Client: The target is the phosphagen kinase N-terminal domain of arginine kinase from Anthopleura japonica.

Target sequence: KSKNAFPDPLNDPKCNPKSLVKKYLTPKVFESLKNKKTKLGITLWDCINSGVVNLDSGVGVYAGDEESYTLFGPLFDAIIEDYHS

Starting minibinder: MSKKYDYILIYQSKTKTLAIFRISDRKKVARVKASAADLEGFGYSLEQIKGFALASKDKVAEILRRLQ

Backbone model:
């Protein structure tokens, strides 16, 4: 079970270097969020799974439910700020 | 130097609800029923509908006018 470990595919040389999940899901951010779950059961992995399995993704993060935005705010806030830079 | 997007849109297909949050303070300013087709009609891609979308104040006003 690798859900508790940092998603190794994001470190693969084939990963899109412009991927926002790659850029902003640092090991520190991952460790702070990895054990959190929304009331509907959405985990960090549910939000990043598409970006981890589809390495050509440009964003790679989905809000699994509306609570995900608040609960995983450190990741979402960084990505949104990138849109404004 | 104003920000392009003031709001984030999060769509839940299971409940067919669109939640709209103000980015500056993370306040949920609306939660309305919507279909994926509604969001496509506002110009959002399937990736944005599945993930999240960003919107200006004027865009949110348009969306709420059409969906409420």
């Amino acid at each position: 079970k690798s859900k508790n470990a940092f998603p190794d595919p994001l470190n693969d040389p084939k990963c899109n270097p412009k991927s926002l999940v790659k850029k902003y899901l640092t090991p520190k951010v991952f460790e702070s969020l990895k054990n959190k779950k929304t009331k509907l059961g959405i985990t960090l992995w549910d939000c990043i799974n598409s970006g981890v399995v589809n390495l050509d993704s440009g964003v790679g993060v989905y809000a699994g439910d509306e609570e995900s935005y608040t609960l995983f705010g450190p990741l979402f806030d960084a990505i949104i700020e990138d849109y404004h830079s | 130097m104003s920000k392009k997007y003031d709001y984030i849109l999060i769509y839940q297909s299971k409940t067919k609800t669109l939640a709209i949050f103000r980015i500056s303070d993370r306040k949920k300013v609306a939660r309305v029923k919507a279909s994926a087709a509604d969001l496509e009609g506002f110009g959002y891609s399937l990736e944005q509908i599945k993930g999240f979308a960003l919107a200006s104040k004027d865009k949110v006003a348009e969306i709420l006018r059409r969906l409420q």

Consultant: All structures and binding changes here are predictions from a computational model, not measurements.

Client: What does Q12T/K14R/I23K/G51R do for the binder?

Consultant: It is predicted to be advantageous and becomes the parent sequence. T12 stays against target D65 and adds a hydrogen bond to the E66 backbone, while R14 reaches the backbone of target L40. R51 trades glycine's backbone bond with target A63 for packing against V59 and Y83, and K23 only grazes target I80, where isoleucine packs. No single mutation can take the credit.

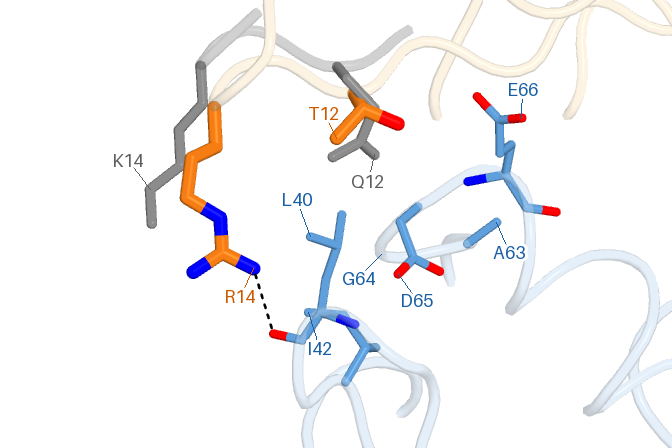
Q12T and K14R near target L40, D65 and E66, with old side chains gray, new ones orange and target residues blue. These views use one predicted model apiece and draw its polar contacts as dashes; the text counts only contacts that most of the models share.

Client: How does I10F/K50L fare on that parent?

Consultant: It is expected to hurt badly. In the parent, I10 nestles against target A63, E66 and Y69, and K50 lies against target Y62. The variant cannot be placed reliably, so crowding by the larger phenylalanine is only a guess.

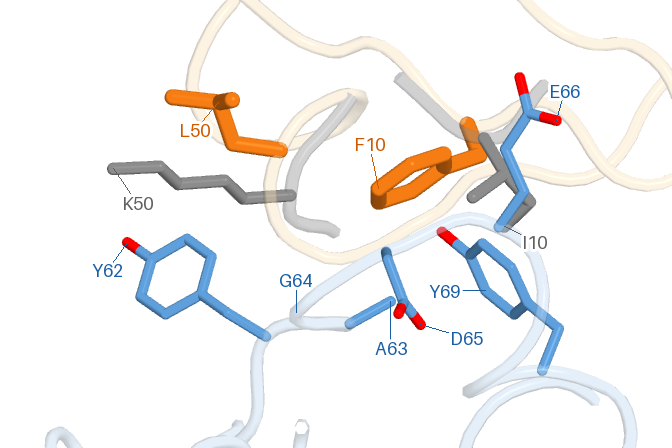
I10F and K50L beside target Y62, A63, E66 and Y69.

Client: And K50T alone?

Consultant: It is tolerated, without displacing the parent. Threonine gives up the packing against target Y62, while its backbone hydrogen-bonds to that of target A63. Lysine therefore seems dispensable here.

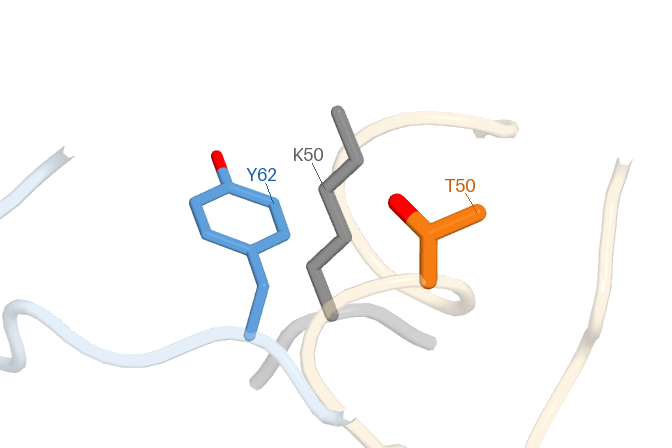
K50T next to target Y62.

Client: What about I10R/R26H?

Consultant: The pair underperforms severely in silico and yields no trustworthy pose. Arginine would bring charge into I10's packing site, and histidine may be a poor substitute for R26's salt bridge to target D77. Either could be responsible.

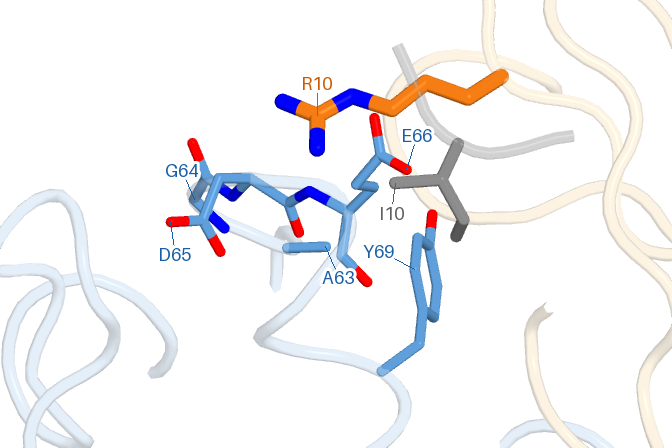
I10R among target A63, E66 and Y69.

Client: What happens with K23I/K28Y?

Consultant: It is predicted to be very damaging, and its binding geometry is uncertain. Tyrosine cannot reproduce K28's salt bridge to target E66. Since K23I merely restores the starting residue, I suspect the lost charge at position 28, though it is not isolated.

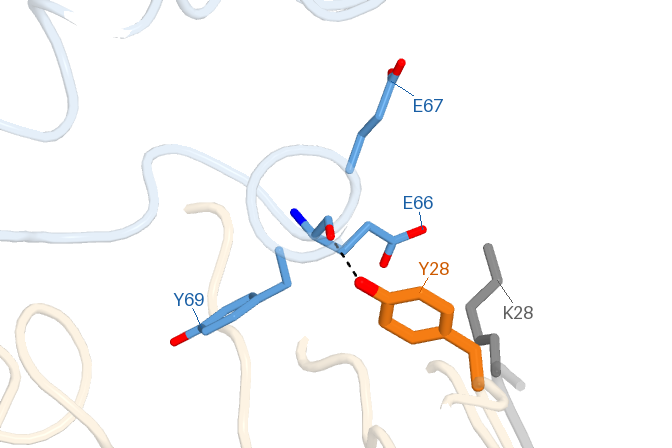
K28Y near target E66, E67 and Y69.

Client: How does R26H/K28R compare with the parent?

Consultant: It is far inferior by the score. Yet R28 keeps the salt bridge to target E66, and H26 still rests against target Y69 and T70. The clearest loss is at target D77, where a salt bridge becomes a hydrogen bond. That suggests the shorter, mostly neutral histidine is costly, although K28R may contribute.

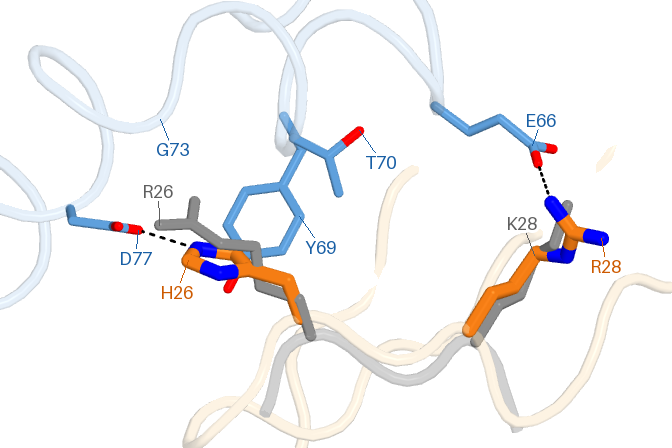
R26H and K28R with target E66, Y69, T70 and D77.

Client: What does the reversion R51G do?

Consultant: It comes out about level, and the parent keeps R51. Arginine's packing against target V59 and Y83 disappears, leaving glycine skimming the target's V61 to A63 loop. New contacts elsewhere, including a salt bridge from binder K3 to target E81, may compensate.

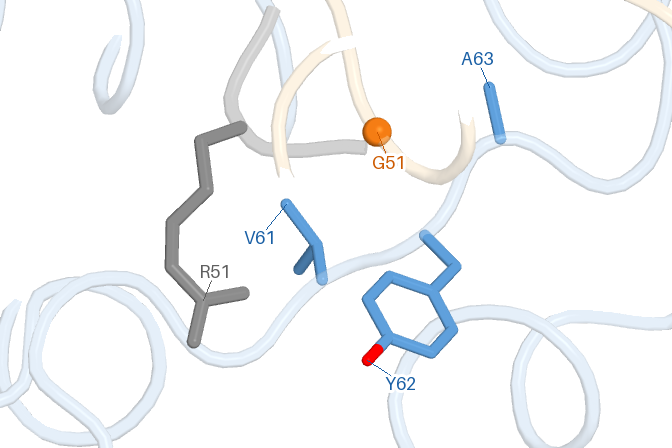
R51G near target V61, Y62 and A63, with the old binder overlaid on the new pose.

Client: And F52L, next door?

Consultant: This one is expected to hurt. Leucine retains contact with target F76, I80 and H84 but loses V61 and Y62, and the hydrogen bonds from binder T12 and R14 also vanish. The larger aromatic ring probably fills this hydrophobic patch better.

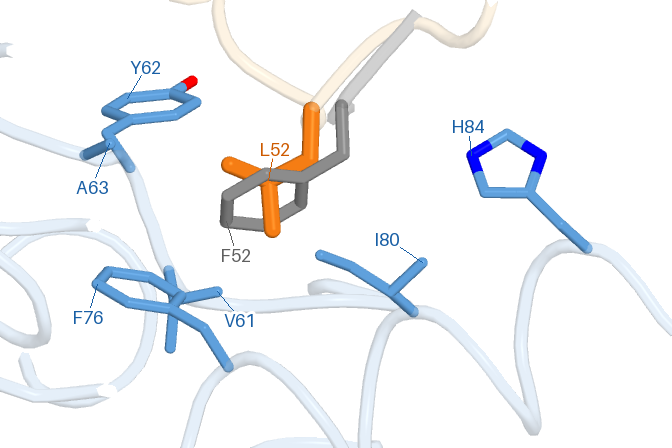
F52L among target V61, Y62, F76, I80 and H84.

Client: What comes of R26K?

Consultant: It outperforms the parent in silico and is carried forward. From the same binder loop, lysine preserves the salt bridge to target D77 and the packing against Y69 and T70. It also lies against D77 and hydrogen-bonds to the Y69 backbone, so its slimmer charged tip may fit this target helix more closely.

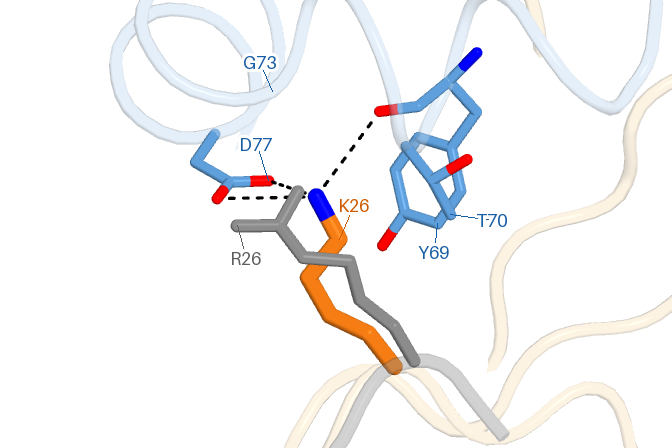
R26K facing target Y69, T70 and D77.

Client: How about S2P/Q48E?

Consultant: It is superior by the score and becomes the parent sequence. Position 2 has no lasting target contact before or after, and E48, in the binder's second helix, only brushes target Y83. The contacts do not explain the gain.

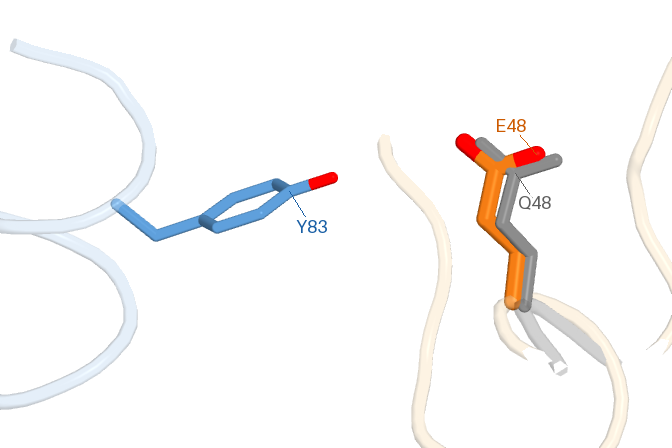
Q48E beside target Y83.

Client: What is the prediction for I8V/E40L?

Consultant: The pair is tolerated but not adopted. Valine, on the binder's first strand, meets target Y69 and I80 just as isoleucine does. Position 40, in its first helix, does not engage the target with either residue.

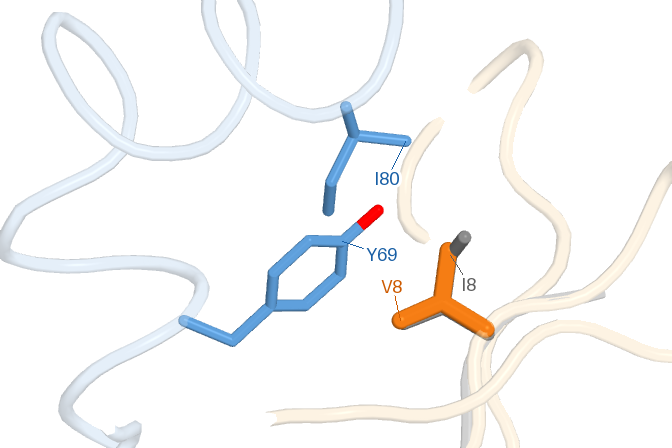
I8V with target Y69 and I80.

Client: And T12H/K23S?

Consultant: That variant underperforms in silico. H12 still touches target D65 but loses the hydrogen bond to the E66 backbone, and binder R14 lets go of target L40. Serine sheds only glancing contacts at position 23, so losing threonine's small hydroxyl-bearing side chain is the likelier cause.

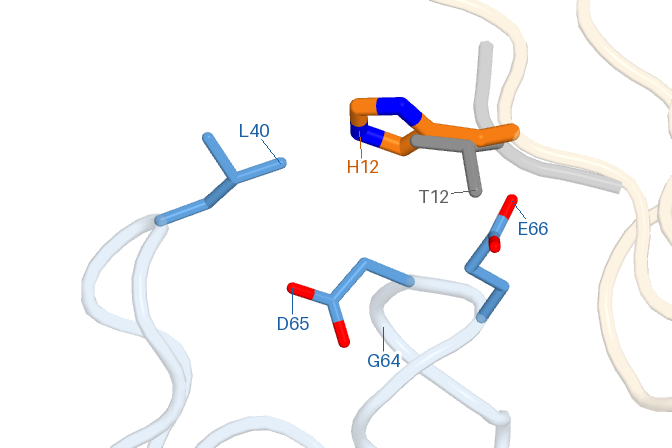
T12H near target L40, D65 and E66.

Client: Where does K26R/K50F land?

Consultant: It is predicted to be damaging. R26 keeps the salt bridge to target D77 but no longer packs there, and its hydrogen bond shifts from the backbone of target Y69 to that of T70. F50 leans on target Y62 as lysine does, without the charge. The two effects cannot be separated here.

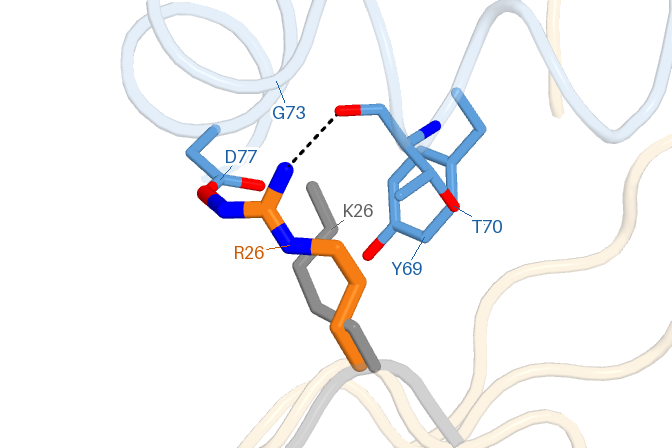
K26R alongside target Y69, T70 and D77.

Client: What about M1G/I8V?

Consultant: It is expected to help, and both mutations enter the parent sequence. V8 preserves the packing against target Y69 and I80, while position 1 makes no stable contact either way. I8V is neutral when paired with E40L, and the contacts offer no reason for this gain.

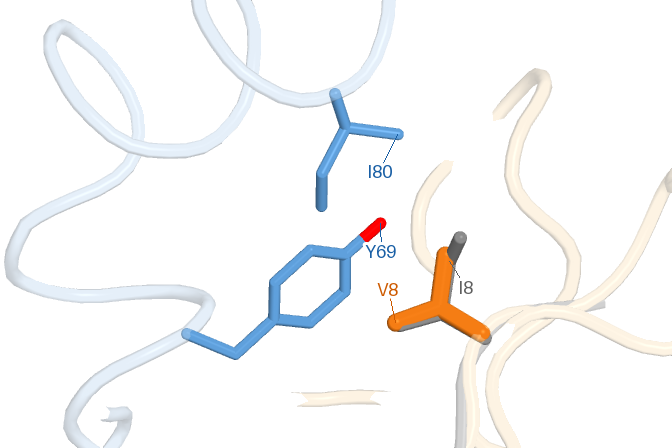
I8V next to target Y69 and I80.

Client: What if two positions revert, as R14K/R51G?

Consultant: The result is inferior by the score. K14 loses the hydrogen bond to target L40. In this parent R51 lies across target V59, Y62 and Y83 and hydrogen-bonds to A63 and Y83, whereas glycine makes only faint contact. R51G is neutral in the earlier parent, so either R51 now matters more or R14K contributes.

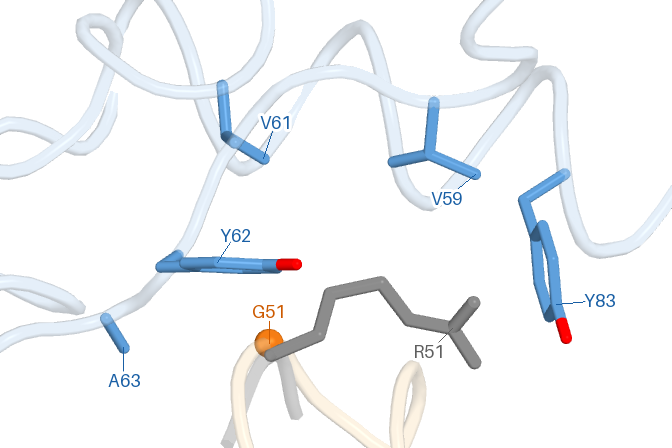
R51G amid target V59, Y62, A63 and Y83.

Client: And K26R by itself?

Consultant: It is predicted to be tolerated, and K26 stays. Arginine loses the hydrogen bond to the backbone of target Y69 but keeps the packing and the salt bridge to target D77. Lysine's earlier advantage thus seems to depend on the surrounding sequence, with positive charge the common feature.

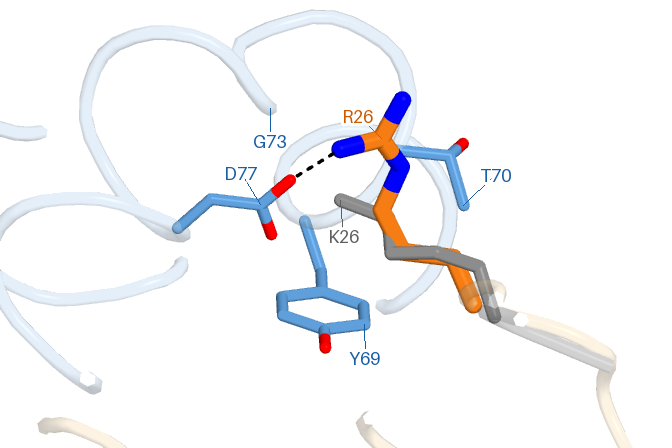
K26R opposite target Y69, T70 and D77.

Client: How does R14S/R31E do?

Consultant: It is roughly unchanged by the score, so the parent stands. S14 loses the hydrogen bond to target L40, and E31 replaces a salt bridge to target E66 with a nearby like charge. The contacts do not explain this tolerance, though binder K28 may satisfy that glutamate well enough.

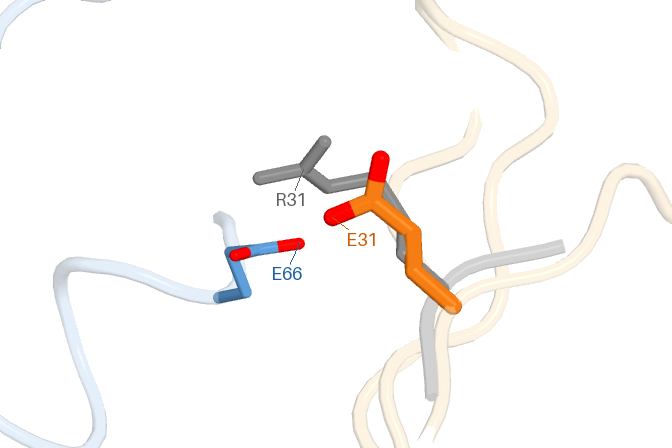
R31E near target E66.

Client: Which design is best overall?

Consultant: The one carrying M1G/S2P/I8V/Q12T/K14R/I23K/R26K/Q48E/G51R. It far outperforms the start in silico, with a confidently predicted interface.

Final sequence: GPKKYDYVLIYTSRTKTLAIFRKSDKKKVARVKASAADLEGFGYSLEEIKRFALASKDKVAEILRRLQ

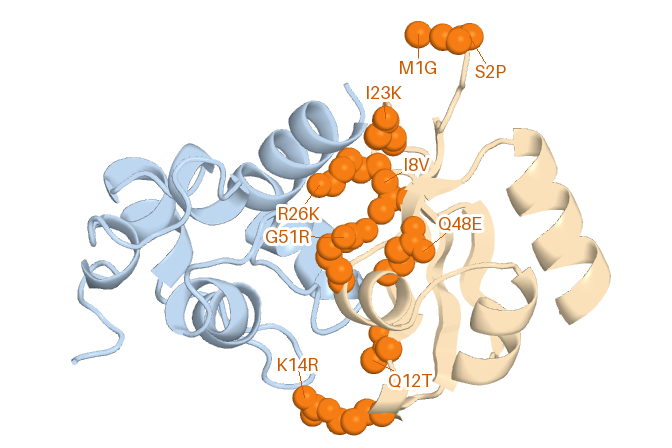
The final complex, with the target pale blue, the binder pale orange and side chains that differ from the start as orange spheres.

Client: What does this target want from a binder?

Consultant: The predictions favor hydrophobic packing bordered by positive charges. Binder V8, I10 and F21 cover target Y69, while the aromatic F52 sits against target V59, F76, I79, I80 and Y83. Around them, the favored choices are lysine or arginine at binder position 26 for target D77, lysine at 28 for target E66, and threonine at 12 for that glutamate's backbone. Binder R51 spans target Y62 and Y83, though its value may depend on context, and binder positions 14, 31 and 50 accept some substitutions.

The predictions argue against shrinking F52 to leucine. Less certainly, because these mutations come in pairs, they also disfavor phenylalanine or arginine at 10, histidine at 12 or 26, and tyrosine at 28.